# Design review: a minibinder for a bacterial glycerophosphodiester phosphodiesterase

An arginine projected from a helix of the target, a bacterial glycerophosphodiester phosphodiesterase, where the starting binder met it with a tyrosine, a glutamate and an arginine of its own. Target leucines and glutamates lay along the same helix, with charged loops nearby. The binder was a helical protein of 73 residues. All structures and binding outcomes here were computed, and none was tested by experiment.

Target sequence: MEHEGNNQGKIVIVFGHQGAPGYAPENTLLSFEEGVRRGADWLELDVHRVAGELLVIHDYRLDRTTNGKGIIYHQPPDLIRSLDAGRGEKIPFLYEVFDLVNRRAGLNIELKSSGTAEPVMKLIDKYIQNQKWTLSQFRISSFNHPELKKIREMNSDIKIGILMYGIPLDLDQIIHILKPDSIHIGIEFINREIVELIHSKNLKVFVYTVNHPEDVKWMLDLQVDGVFTDYPDRVKQVMGKQ

Starting binder: MRFYDMEEIASNVKNPYEARVLLRVYAERLKEEDDPEERKKIKKFLKLLKKRARKVAKRSGDVDIEEFFKEID

Co-folded model of the target and the binder:
């Protein structure tokens, strides 16, 4: 689609999806550092609770991204930490990501399993209190809306992003309960009508996963507020060329 | 990268694993960089990181740090 009109200087927030998987193994410290280096405003990561630990990995299984096999909840954390998550990287503990990033980018923490809300908020509170992070540098997202409700019950001010495949008929009730900052929608579902609907609710719309330069341009034309990308520098480059 | 930011980042490295990550990223960045001024900054940062890495490796008993330096050079 040809770009026309007053989309001059449109800027999207750049979320490094799992860091920068275009350049390093997803959800690893190496990927998060690549995300910072390549200009991500925020880094997105996936967290599961396993035997009382918060582990940073997308899947509930080890098979796709590591040299291990099986369901992560059935494995002791020490074994999981011994695995190669690509190029010699470990599956991180969540606190290791906080330490590495060291307030150089915001963190969008996607809750992947039940029981993550409380320990995630506890870790955030600790780092705000003791490590100079600020609440505004954190965003919590999930498809598990009840888990997001637990987050909101624990903290009235933290940014919540609601992940959805499509727009539910009861959207207003969900917004009332969760009081989100943003709605996160897949690129295959996004269109101008949905962007306008979300904006009419005074919410931001973020789109995942946006990698191709033409799709970045399309998101700018739609006036989305942010994108999750495997290539943060590519998004910055497209924005600089407008 | 500003000089002040480099010293702050290096001084806050807490363990050998974090040090190795930073060293890998910026050693690769140096190989990609053609601008003499940027190369000078990156080389300085790598020196700071190696110095810090030796310090945290000694405290933690990580005996392989010097071999790692050879791998990234």

Each step made one or two swaps in the parent sequence, meaning the best design up to that point.

Step 1. The R24Y variant was predicted to bind the target about as well as the parent sequence. Binder Arg24, on the second helix, had lain against target Leu30, formed a salt bridge with Glu89 and hydrogen-bonded to the backbone of Arg87, close to that residue's positive charge. Tyrosine kept the Leu30 contact and a hydrogen bond to Arg87. Losing both an attraction and a repulsion may have evened out, and the parent sequence stayed.

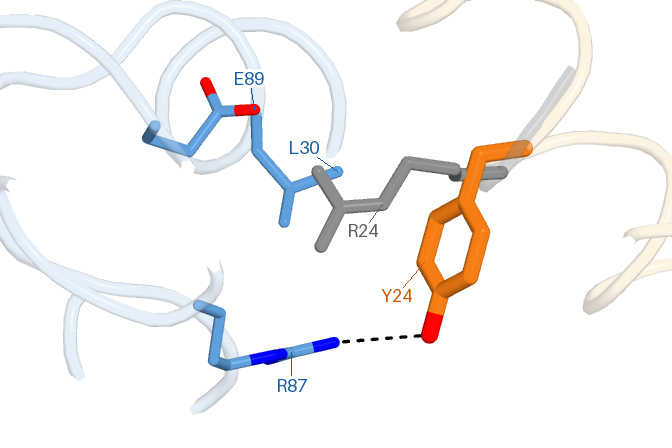
R24Y beside target Leu30, Arg87 and Glu89, with the old side chain in gray, the new one in orange and target residues in blue. Each close-up shows one of several predicted models, with close polar atoms joined by dashes; the text goes by what most predictions agree on, which may be fewer bonds.

Step 2. The I9T variant, built from the parent sequence, was the stronger predicted binder. Binder Ile9, on the first helix, had rested on target Arg104, which the smaller threonine only grazed. Binder Tyr17 also lost its packing against target Lys90. A small polar group may suit this charged loop better than a hydrocarbon, but the contacts did not explain the gain. I9T was carried forward.

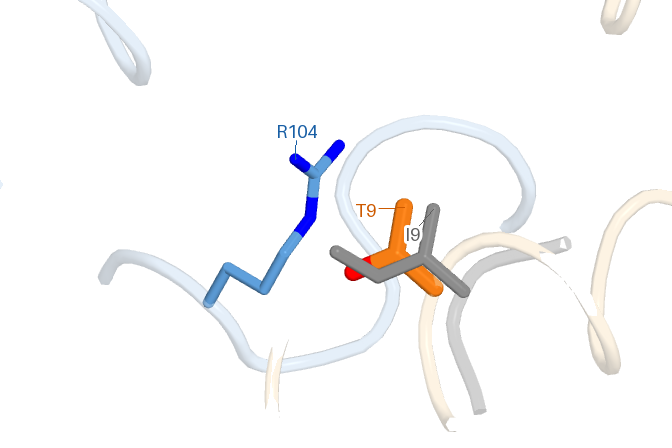
I9T and target Arg104.

Step 3. With R24E and V25R introduced, the predicted affinity fell sharply. No reliable pose emerged, so the new contacts were unknown. On the second helix, binder Arg24 had paired with target Glu89, and binder Val25 had fitted against target Glu33, Glu34 and Arg37. A glutamate could have repelled Glu89, and a long arginine could have crowded the valine's space, but neither swap was tested alone. Both were discarded.

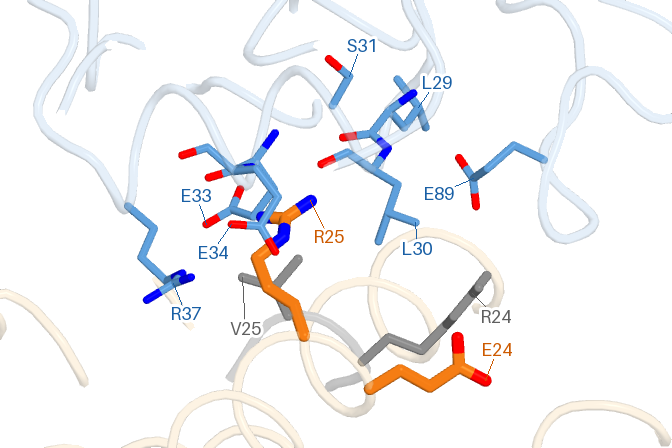
R24E and V25R laid onto the earlier design's pose, with target Leu29, Leu30, Ser31, Glu33, Glu34, Arg37 and Glu89.

Step 4. The Y4F variant was expected to bind more tightly than the parent sequence. Binder Tyr4, in the loop before the first helix, had made no consistent contact with the target, whereas phenylalanine settled against target Val36 and Arg104. Without a hydroxyl to accommodate, the ring probably sat more easily on the valine and the arginine's hydrocarbon stem. Y4F joined the parent sequence.

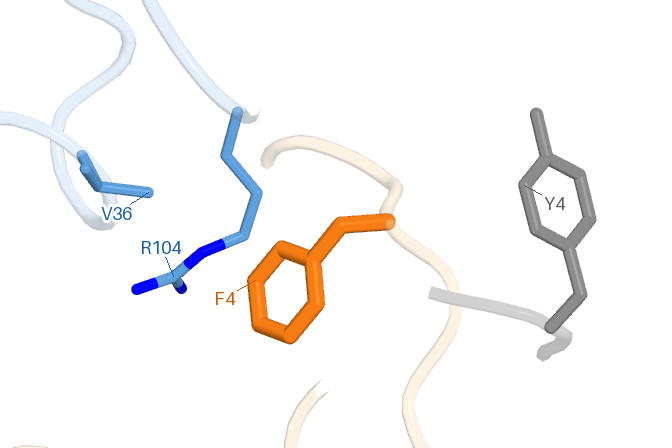
Y4F with target Val36 and Arg104, the old binder laid onto the new pose.

Step 5. Made from that parent sequence, V21R was a far weaker binder in the prediction. Binder Val21, on the second helix, had nestled against target Leu29 and Leu30, and the variant could not be placed with confidence. A long, charged side chain was presumably a poor partner for this hydrophobic patch. Valine stayed.

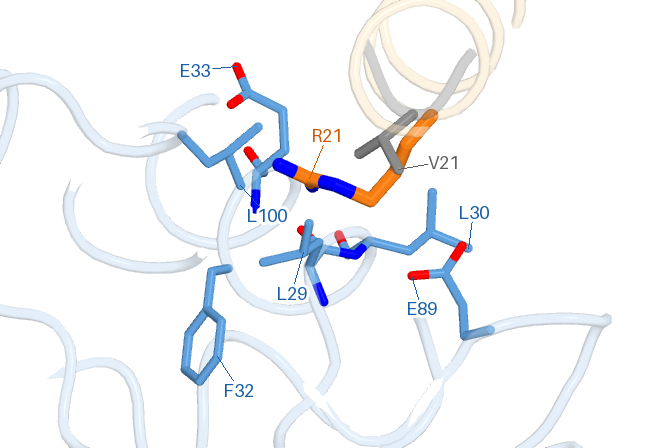
V21R laid onto the earlier design's pose, among target Leu29, Leu30, Phe32, Glu33, Glu89 and Leu100.

Step 6. With V25Y in place, the computed affinity dropped steeply. Tyrosine kept binder Val25's contacts with target Glu33, Glu34 and Arg37, reached Leu30 and hydrogen-bonded to Glu34. However, binder Val21 and Arg24 both came off Leu30, and binder Glu18 moved near the like charge of target Asp99. The ring seemed to win its contacts by displacing its neighbors, and the swap was rejected.

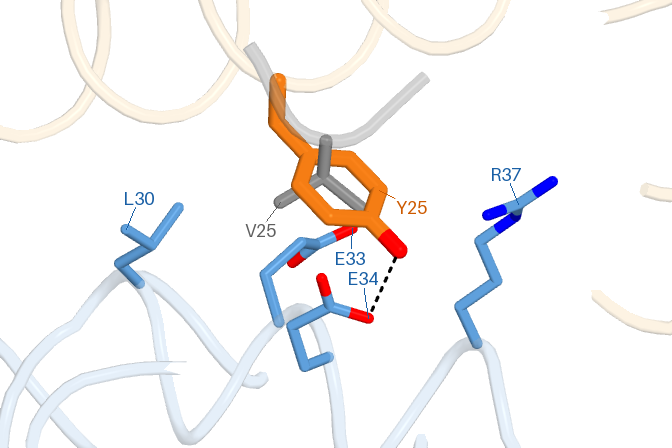
V25Y with target Leu30, Glu33, Glu34 and Arg37.

Step 7. The variant carrying K14H and E32W was predicted to bind much less tightly than the parent sequence. In the loop between the binder's first two helices, histidine touched target Asp99 as Lys14 had. On the second helix, binder Glu32 had formed a salt bridge with target Arg37, while tryptophan found no lasting partner. Binder Glu18 also shifted from target Leu100 toward Asp99. The lost bridge was a plausible cost, though this step could not separate the swaps. Neither was kept.

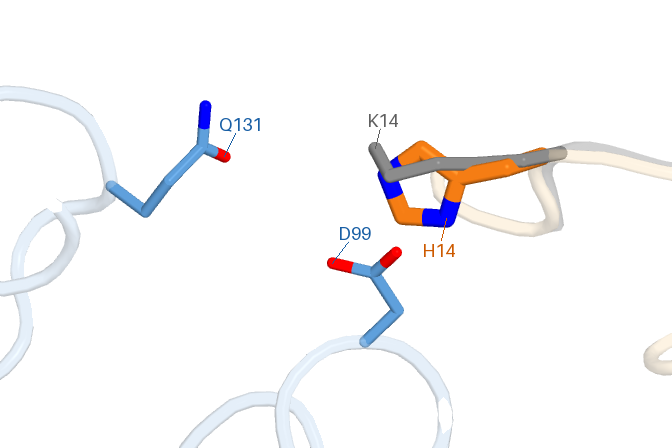
K14H with target Asp99 and Gln131.

Step 8. The K14H variant, built alone on the parent sequence, was the weaker predicted binder. Histidine again touched target Asp99, binder Glu18 again approached that aspartate, and binder Phe4 lost target Arg104. Lysine's positive charge may have offset the nearby acids in a way that a mostly neutral histidine could not. The loss was smaller than in step 7, suggesting that E32W had added its own penalty. Lysine was retained.

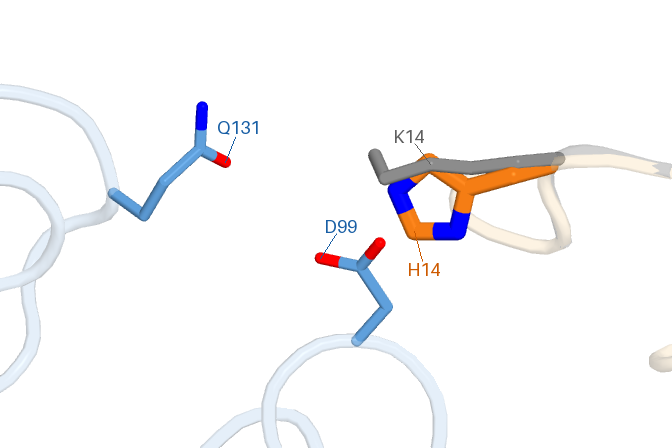
K14H as a single swap, with target Asp99 and Gln131.

Step 9. With Y26H introduced, the modelled affinity held about steady. Like binder Tyr26 on the second helix, histidine hydrogen-bonded to target Glu33 and lay against Glu33 and Arg37. Either ring offers a flat face and a hydrogen-bond donor, which probably explains the tolerance. The parent sequence was unchanged.

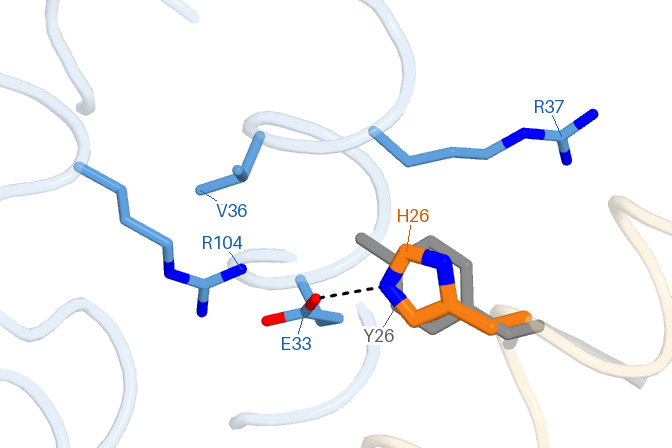
Y26H with target Glu33, Val36, Arg37 and Arg104.

Step 10. The V21W variant was expected to bind far less tightly than the parent sequence. As with arginine here, no dependable pose replaced the one in which binder Val21 met target Leu29 and Leu30. Tryptophan is largely hydrophobic, so the two results together pointed to limited room as the shared problem. The swap was dropped.

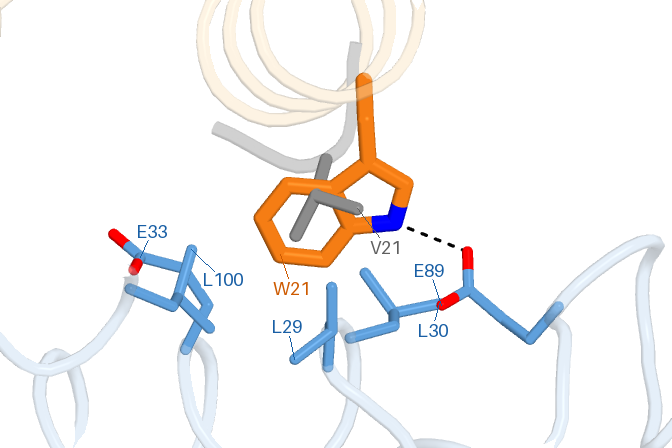
V21W laid onto the earlier design's pose, among target Leu29, Leu30, Glu33, Glu89 and Leu100.

Step 11. Built from the parent sequence, the variant with Y17F and R29Q was much the weaker binder by prediction. Both swaps lay on the second helix. Binder Tyr17 had hydrogen-bonded to target Glu89 and the backbone of Lys90. Phenylalanine made neither bond, though it touched target Leu29 and Lys90. Glutamine kept binder Arg29's packing on target Arg37 without its repelling charge. The missing hydroxyl looked the likelier cause, but was never tested separately. Both swaps were set aside.

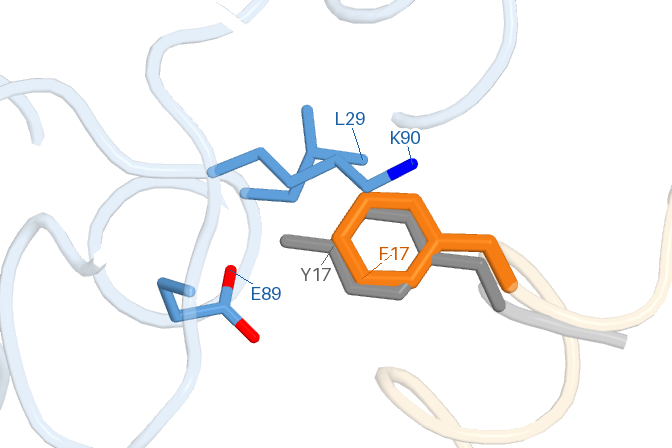
Y17F with target Leu29, Glu89 and Lys90.

Step 12. With L22G introduced, the predicted affinity fell a long way. Binder Leu22, on the second helix, had spanned target Glu33 and Leu100, while glycine hardly reached Glu33. Binder Glu18 also lost target Leu100, and binder Arg24 lost target Leu30. Removing the side chain probably left a gap, and glycine also tends to destabilize helices. Leucine stayed.

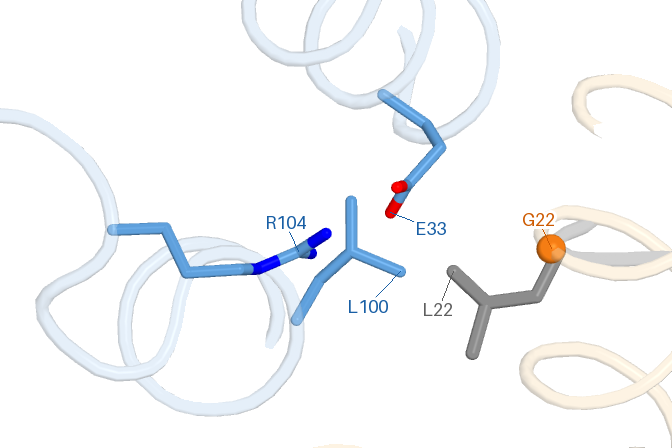
L22G with target Glu33, Leu100 and Arg104.

Step 13. The variant combining E8D and R29Y was predicted to bind more tightly than the parent sequence. On the first helix, aspartate kept binder Glu8's salt bridge with target Arg103 and added a hydrogen bond to Asn102. On the second, tyrosine lay against target Arg37 without the charge repulsion that binder Arg29 had brought. Either change could have helped, and neither was isolated. Both were carried forward.

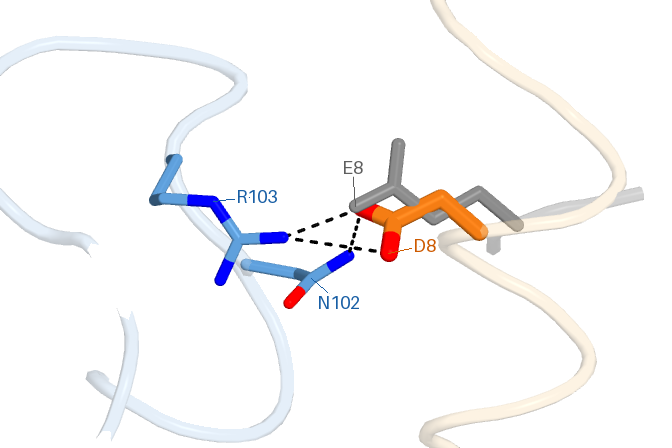
E8D with target Asn102 and Arg103.

Step 14. Derived from the new parent sequence, the variant with V25I and E32D was a far weaker predicted binder. On the second helix, isoleucine kept target Glu33 and gained Leu30, but gave up valine's contacts with Glu34 and Arg37. Binder Val21 lost Leu30, as it had with V25Y. Aspartate, shorter than binder Glu32, no longer bridged to target Arg37. Crowding, lost reach or both may have been responsible, and the pair was discarded.

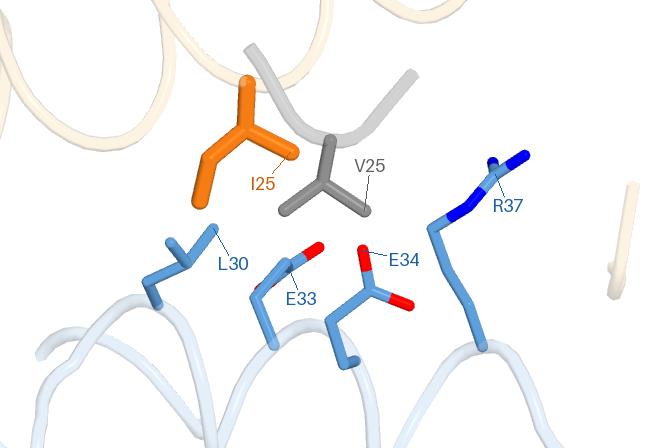
V25I with target Leu30, Glu33, Glu34 and Arg37.

Step 15. With T9D introduced, the computed affinity fell sharply. Binder Thr9, on the first helix, had by now settled against target Arg104. Aspartate hydrogen-bonded to Asn102 instead and formed no salt bridge with the arginine. Binder Arg2 lost its bond to the backbone of target Ala40, and binder Tyr26 lost its packing on target Glu33. The charge seemed to shift the binder unfavorably, despite some new polar contacts elsewhere. Threonine was kept.

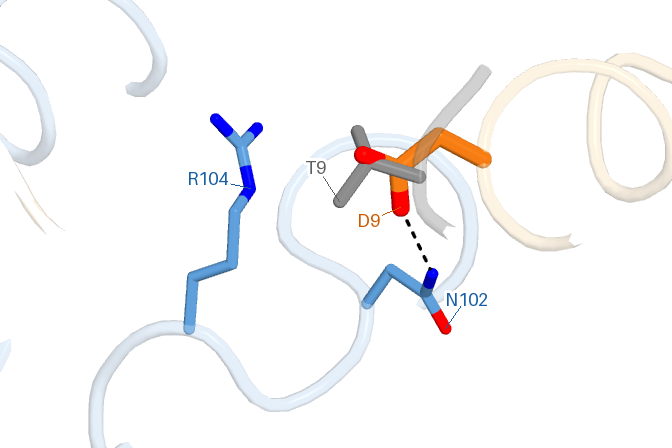
T9D with target Asn102 and Arg104.

Step 16. The F4Y variant was expected to bind less tightly than the parent sequence. Binder Phe4 had rested on target Arg104. This time tyrosine did reach the target, touching Val36 and Arg104 and hydrogen-bonding to the Arg104 backbone. Binder Arg2, however, lost both Val36 and its own bond to that backbone, so the hydroxyl may have competed with it. As in step 4, the prediction preferred phenylalanine, which stayed.

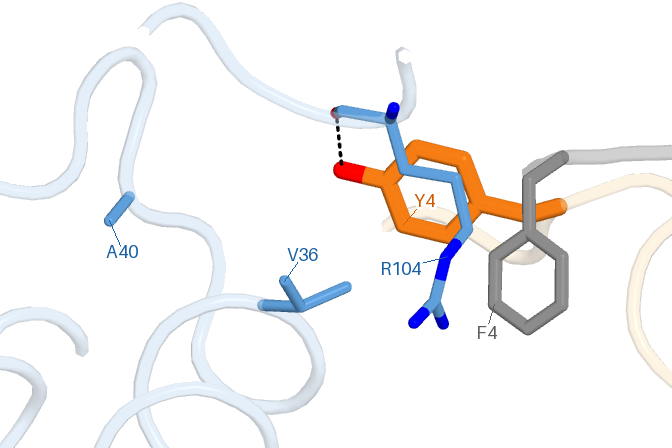
F4Y with target Val36, Ala40 and Arg104.

The best design came from step 13 and carried Y4F, E8D, I9T and R29Y. It was predicted to bind far better than the starting binder, with a confidently modelled interface.

Final binder: MRFFDMEDTASNVKNPYEARVLLRVYAEYLKEEDDPEERKKIKKFLKLLKKRARKVAKRSGDVDIEEFFKEID

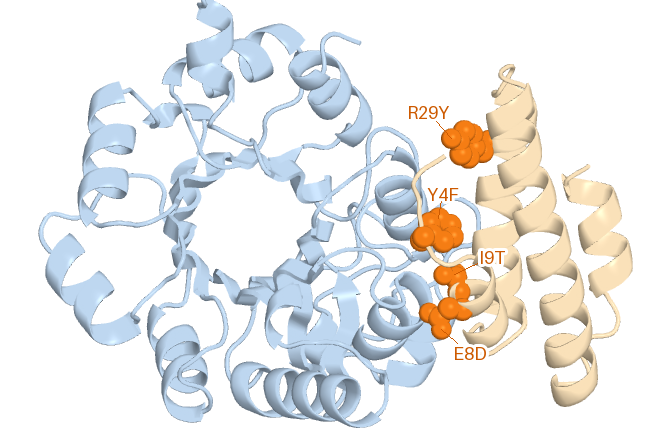
The whole final complex, with the target in pale blue, the binder in pale orange and side chains that differ from the start as orange spheres.

The predictions favored a closely fitted second helix at the heart of the interface: a small hydrophobic Val21 against target Leu29 and Leu30, a compact Val25 against target Glu33 and Glu34, and Leu22 reaching target Leu100. Around target Arg37, they accepted tyrosine or histidine at binder position 26 and, on evidence from paired swaps, favored Tyr29 and the full reach of Glu32. Also from paired swaps, they favored binder Tyr17, whose hydroxyl met target Glu89 and Lys90, and Asp8 beside target Asn102 and Arg103. Binder position 24 took arginine or tyrosine, and Lys14 was preferred to histidine near target Asp99.

Near target Arg104, the predictions favored a plain aromatic ring at binder position 4 and a small, uncharged polar residue at 9, with binder Arg2 free to bond to the target backbone. They argued against larger side chains at binder positions 21 and 25, glycine at 22, aspartate at 9, and new hydrogen bonds gained at the expense of neighboring contacts.